Side-chain replacements in a minibinder against cytidine deaminase

The site on cytidine deaminase posed a mixed chemical problem. Its loops and short helical stretches placed aromatic rings beside polar side chains and exposed backbone, so a binder had to cover nonpolar surface without stranding groups that need hydrogen bonds.

Target sequence: MTPTDSELLELAREAAQHAYAPYSDFPVGAALLFSNGRVVTGCNVENASFGLTICAERTAVTRAIISGEPNRSERPRIVAAAVVGLKAQPCYPCGACRQVLSEFGCERVIVAEHDRAHSVPFAELLPYAFGPDSL

Starting binder, 93 residues: GELVEGPLLYIMDDGQLVRPLVRANPDGSPPTVDLYDLRGRHVATYSVDEMIARMRRSGDHHSAALLKALKKRLADPAKAAALRRHFRANYFR

Folding the sequences together gives this model.
């Protein structure tokens, strides 16, 4: 059964509980739904050198890649990315995470607003994506 | 100014991807956030407070919270000096 937007947000909220966020005190969780029906979660992992911080979406992407099929012939496709910040709503992906989600063809982002799911088409979040055509 | 954080990635109001670099000075003058496009061209310079406000308005609350934490670090001269040494030694010369 494909999870609902609200169910994806709840998975993201649970993932945020695992965050390593001692510097910002701002836990974030993500739940990525792939075209094959898999759901993979992630949380932010901060570093004392803030630029080395890994956002929840990226930890979810890396977990999805290593846990998937080896020697894949096709790029995994993200259908939806649910993102939850525990201390502010709506919480959208940062620029780095938008670029990473774009690499895997993300179609939409789900955020919480007044504790309700809101789906935003990904093209609205990164209208001028840096991709193969940018090179 | 001397690098104390970056490069990062940020989405401008017009949708442009930019690389913020945060710079500070030993003389205590306010730090700045210098934004460069992905080809290295300068786009804008903002104060740290203005950058935090922009991040919050766009819903990038995690980046805003980290930049606020950086601002607090830079208010301590010893931590600011340590950050400048770190970035000078490991990222940019």

All structures and effects on binding here are a prediction model's presumably reasonable guesses, and none was measured. Each design was built on and compared with the baseline, the best sequence up to that point.

The first replacement, I11→V, was predicted to boost binding. In the binder's first strand, isoleucine had rested against target G95, R98 and L126, whereas valine only grazed these and L125. Valine keeps the branched shape that suits a strand, but the lighter contact did not explain the gain. This design became the baseline.

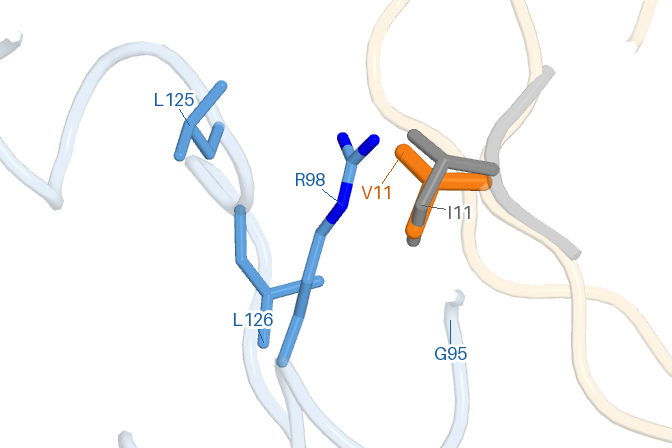
I11→V, with the old side chain in gray, the new one in orange, and target G95, R98, L125 and L126 in blue. The close-ups each come from a single predicted structure, whose polar contacts are dashed; the text goes by what most predictions agree on, which may be fewer bonds.

L8→P/N90→M also boosted predicted binding, and both were carried forward. The loop leucine had skimmed target G51, while proline settled against target C94, and binder L9 gained backbone hydrogen bonds to target G95 and A96. Proline may have held the loop in a suitable shape. However, M90 in the third helix newly brushed target S49 and L52, so neither replacement could take sole credit.

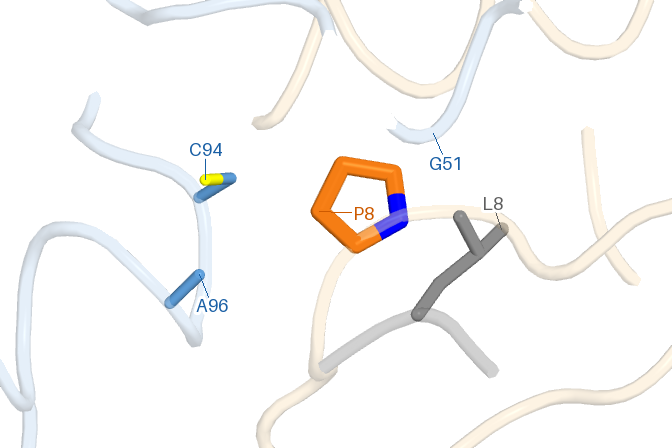
L8→P beside target G51, C94 and A96.

L9→F/L17→Y was predicted to diminish binding. F9 kept the loop's backbone bonds but stopped packing against target G95. In the second strand, Y17 retained leucine's contacts with target G95 and L126 but lost Q99. Rigid rings may have fitted this helical surface less well than leucines did.

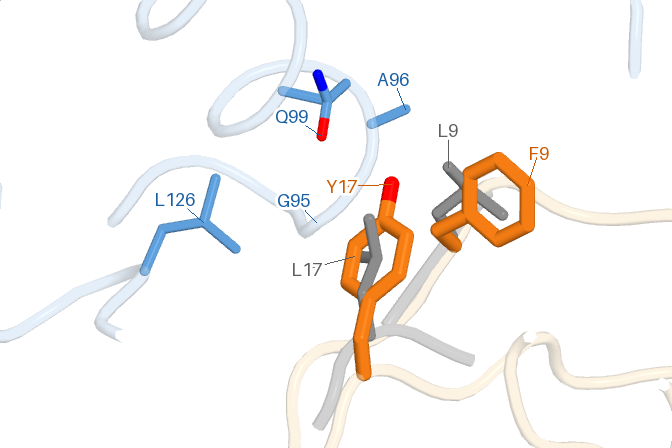
L9→F/L17→Y with target G95, A96, Q99 and L126.

With E5→L/P8→I, modelled binding diminished. In the binder loop, E5 had lain against target F50 and hydrogen-bonded to the G51 backbone, but leucine only brushed them. I8 gave up proline's contact with target C94, and binder L9 lost its backbone bonds, consistent with proline helping to shape the loop.

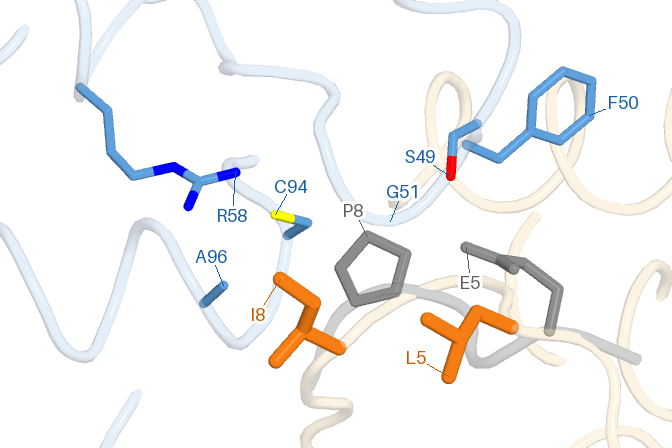
E5→L/P8→I near target F50, G51, C94 and A96.

Q16→R/N25→D was predicted to boost binding and became the new baseline. R16 in the second strand grazed target Y128, as glutamine had, and loop position 25 made no lasting contact in either form. Binder V11 now packed against target R98. The altered charges may have acted indirectly, but the contacts offered no clear cause.

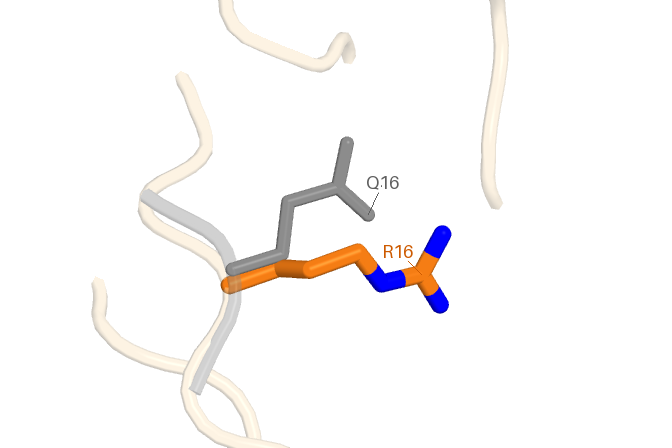
Q16→R, with no target residue close enough to be drawn.

L66→K/R73→E, both in the second helix, diminished predicted binding. L66 had packed against target S24 and F50, which lysine merely skimmed. R73 had covered target F50 and bonded to the A48 backbone, and glutamate did neither. Both replacements probably left the F50 ring less well covered, and glutamate cannot donate a hydrogen bond to a backbone carbonyl.

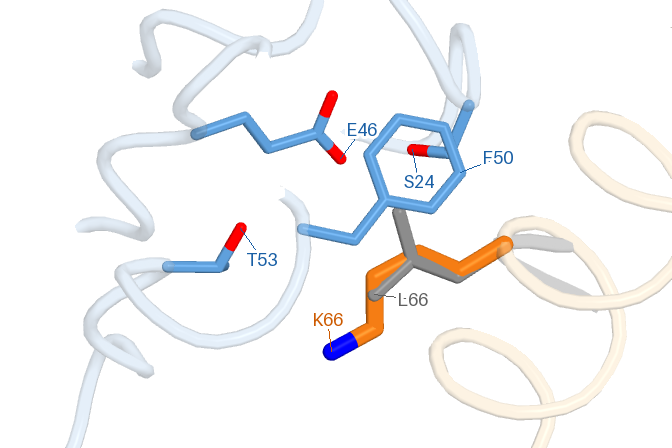
L66→K among target S24, E46, F50 and T53.

On its own, G59→I was predicted to diminish binding sharply. This loop residue kept its backbone hydrogen bond with target Y92, and isoleucine even added packing against target P90, C91 and Y92. The cost may have been strain, since glycine just before the second helix can adopt backbone angles that a branched residue tolerates poorly.

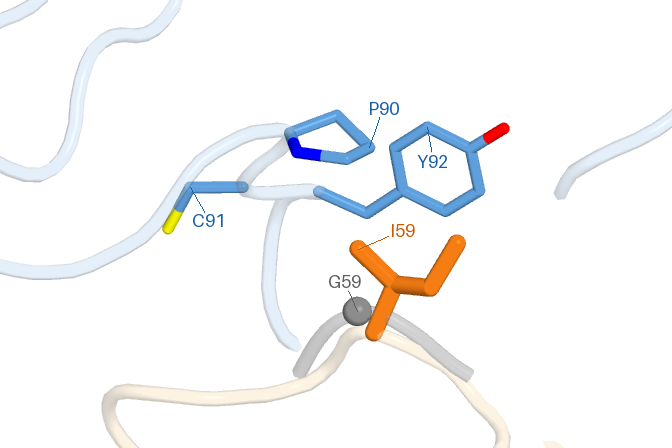
G59→I next to target P90, C91 and Y92.

L9→R/L66→F greatly diminished computed binding. Arginine left the target G95 and A96 patch where leucine had sat, and binder Y10 took over the backbone bonds, suggesting a shifted loop. F66 kept leucine's contacts and added target E46 and T53. A charge on a nonpolar patch, crowding by the ring, or both could have been responsible.

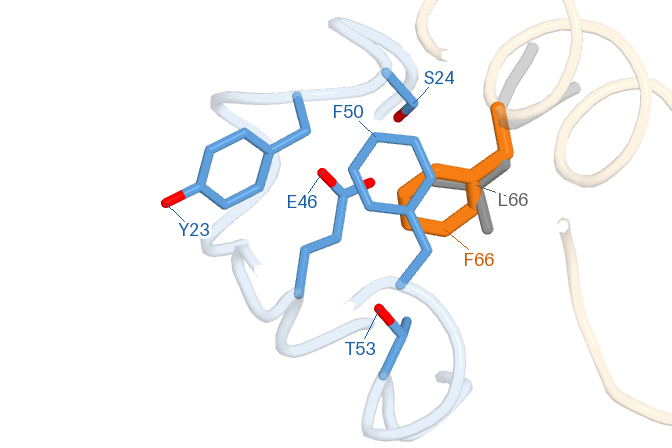
L66→F with target Y23, S24, E46, F50 and T53.

L9→G/S58→A left predicted binding about unchanged, and the baseline stayed. G9 kept the backbone bond to target G95 but lost the A96 bond and leucine's packing, while binder P8 moved from target C94 to A96, perhaps compensating. In the first helix, A58 grazed target Y92 and R98 as serine had. The L9 side chain thus appeared dispensable here.

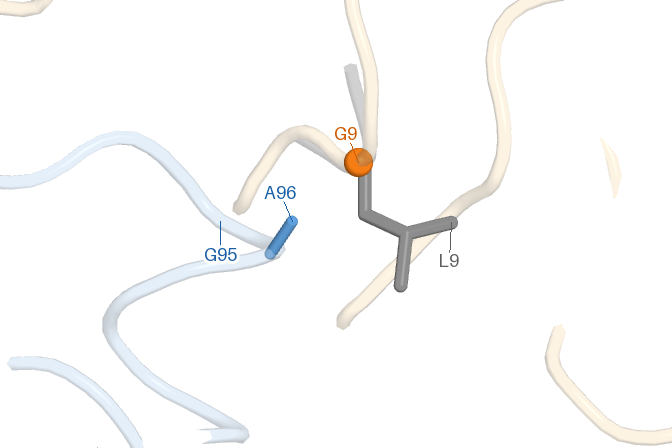
L9→G beside target G95 and A96.

L17→F/L66→V was expected to diminish binding substantially. F17 held on to target G95 and Q99 but lost L126, and V66 reached target F50 but no longer S24. Binder L38 also came away from target F130. Valine is shorter than leucine and less suited to a helix, though its effect could not be separated from that of the new ring.

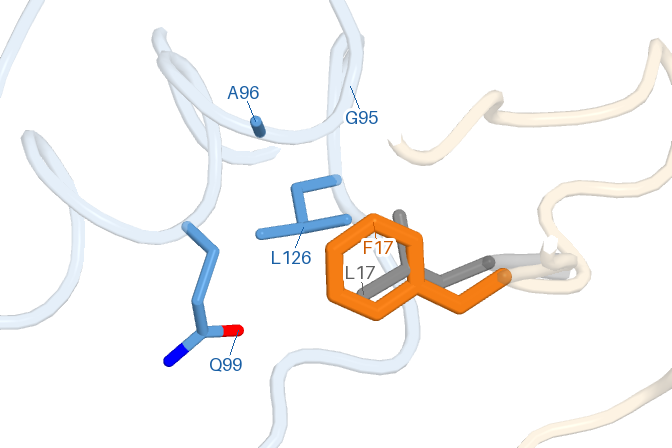
L17→F near target G95, A96, Q99 and L126.

For E5→T/H61→I, the prediction was greatly diminished binding. Threonine lost the loop's hydrogen bond to target G51. At the start of the second helix, I61 still met target F26 and A88 but lacked histidine's contact with C91 and its bond to the P90 backbone. An aliphatic side chain cannot supply that bond, which plausibly contributed to the loss.

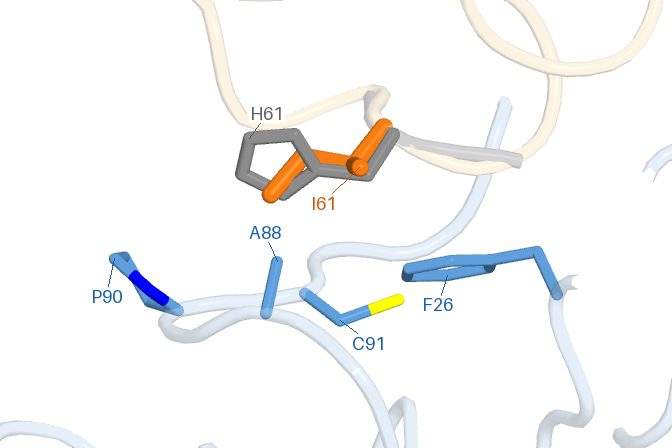
H61→I among target F26, A88, P90 and C91.

E5→Y/S63→W was predicted to diminish binding. Tyrosine traded the bond to target G51 for packing against F50. In the second helix, S63 had only brushed target C94, whereas tryptophan pressed against it and T53. Binder A65 lost contact with target F26, so the added bulk may have nudged the helix out of place.

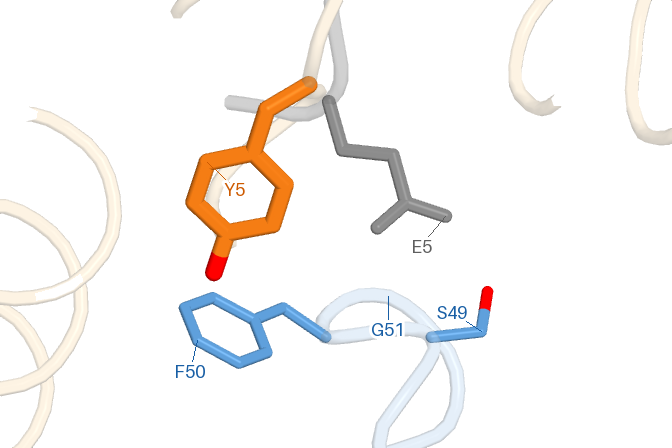
E5→Y alongside target S49, F50 and G51.

After E5→S/R23→H, modelled binding also diminished. Serine, perhaps too short to reach, lost the bond to target G51 and just skimmed F50. Position 23 in the second strand had no lasting target contact before or after, although an effect on the binder's own fold could not be excluded.

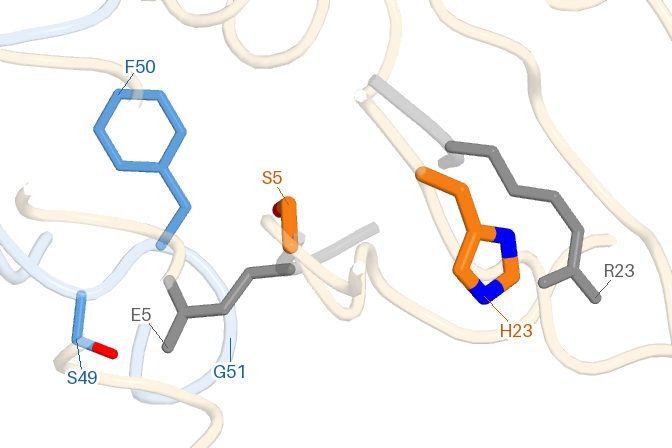
E5→S/R23→H, shown with target S49, F50 and G51.

V11→N/G59→I was predicted to diminish binding severely. The binder could not be placed reliably on the target, so no new contacts could be read. V11 had rested against target R98, and G59 had bonded to target Y92. Because isoleucine at 59 had already been very costly alone, the share due to the polar asparagine remained unknown.

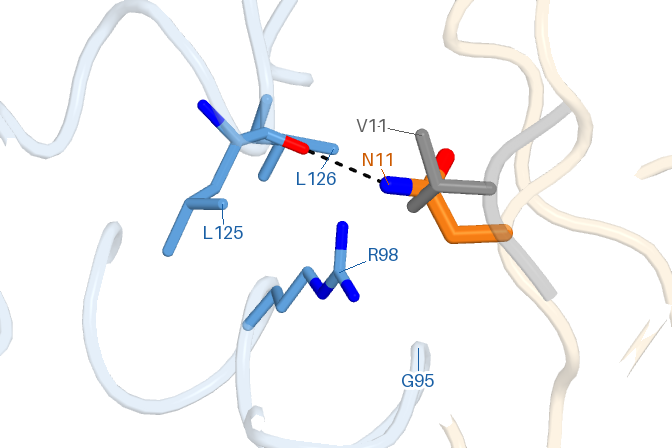
V11→N with target G95, R98, L125 and L126.

D37→S made essentially no difference to predicted binding and was not kept. Neither aspartate nor serine in this loop engaged the target steadily. Binder E5 gained packing against target F50 while V11 lost its contact with target R98, which suggested that the latter was not essential.

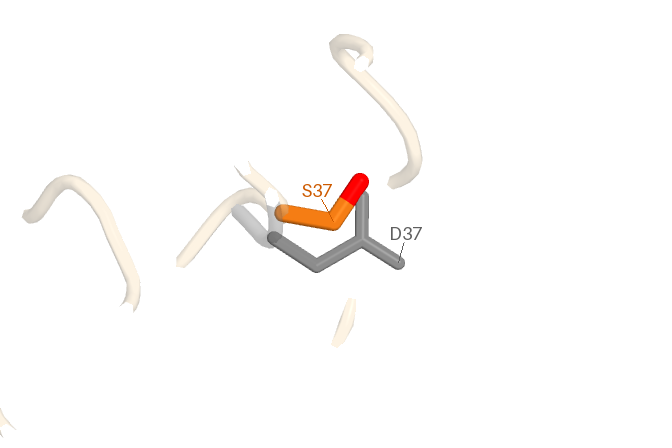
D37→S, with no target residue near enough to appear.

D14→L/S58→Y diminished expected binding. Leucine lost the loop aspartate's faint contact with target Y128, and tyrosine, despite its size, only grazed target Y92 and R98 as serine had. Elsewhere, binder L9 let go of target G95, and binder Y10 formed backbone bonds to target G95 and A96. The cost may therefore have been indirect.

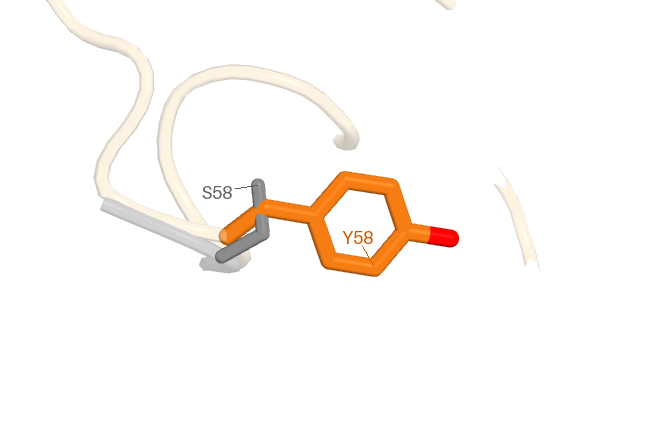
S58→Y, with no target residue within drawing range.

The single replacement L17→Q was predicted to diminish binding. Glutamine kept contact with target L126 and added a hydrogen bond to the Y128 backbone, but gave up packing against G95 and Q99. The new polar bond apparently did not repay the loss of leucine's nonpolar fit.

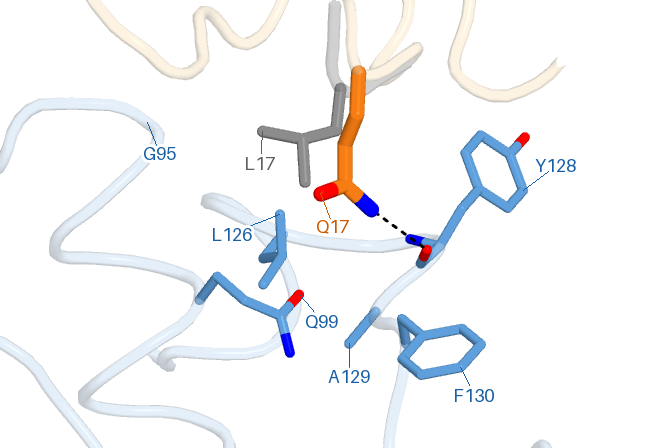
L17→Q among target G95, Q99, L126 and Y128.

With E5→Q/R39→S, computed binding held roughly level, and the baseline was retained. Glutamine lay against target G51 without glutamate's hydrogen bond, and loop position 39 had no steady target contact either way. Neither the charge nor that bond seemed necessary at position 5, where a long, flexible polar side chain may have been enough.

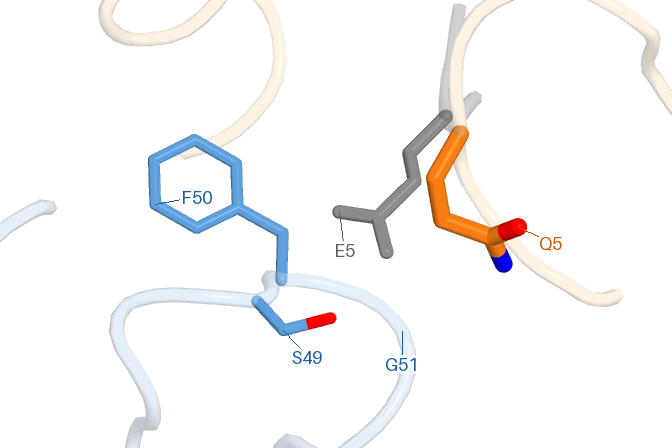
E5→Q next to target S49, F50 and G51.

L9→I/H62→S was predicted to diminish binding greatly. I9 still packed against target G95 and A96 but lost its backbone bonds to them. In the second helix, H62 had nestled among target F26, V28 and N44 and hydrogen-bonded to N44 and E46, whereas serine reached only F26. Losing that polar network was a likely cause, although no design isolated it.

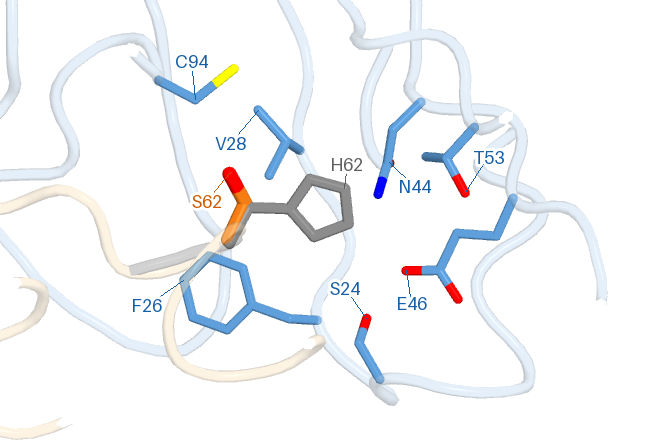
H62→S with nearby target residues, including F26, V28, N44 and E46.

The best design overall was the baseline carrying L8→P/I11→V/Q16→R/N25→D/N90→M. Together these replacements were predicted to boost binding greatly over the start, and the interface was modelled with confidence.

Final sequence: GELVEGPPLYVMDDGRLVRPLVRADPDGSPPTVDLYDLRGRHVATYSVDEMIARMRRSGDHHSAALLKALKKRLADPAKAAALRRHFRAMYFR

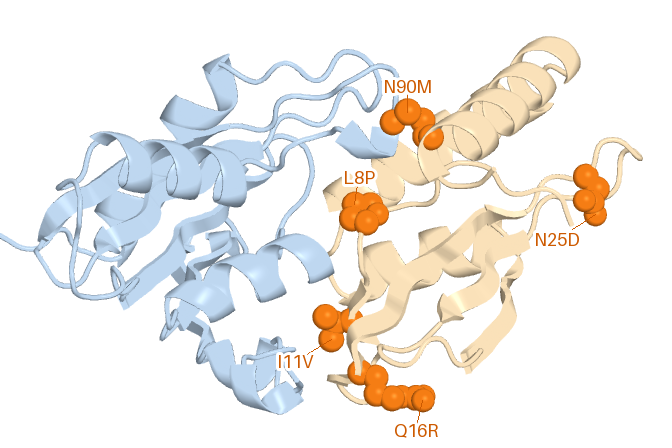
The whole final complex, with the target in pale blue, the binder in pale orange, and side chains that differ from the start as orange spheres.

The predictions favored a binder whose second helix combined polar anchors with nonpolar cover. Histidines at 61 and 62 lay against target F26 while hydrogen-bonding to target P90, N44 and E46, and binder L66, A69, L70 and R73 surrounded target F50. Backbone pairing mattered alongside this, with glycine preferred at 59, opposite target Y92, and proline at 8, next to the bonds from binder L9 to target G95 and A96. In the strands, moderate aliphatic side chains fared best, valine at 11 and leucine at 17, while position 5 accepted glutamate or glutamine.

The clearest things to avoid, by these predictions, were isoleucine at 59 and glutamine at 17. Paired replacements argued less directly against losing either histidine or R73, placing rings at 9 or 17, charging position 9, or exchanging leucine at 66. Overall, the predictions favored close fit and intact hydrogen bonds at the anchors over added bulk.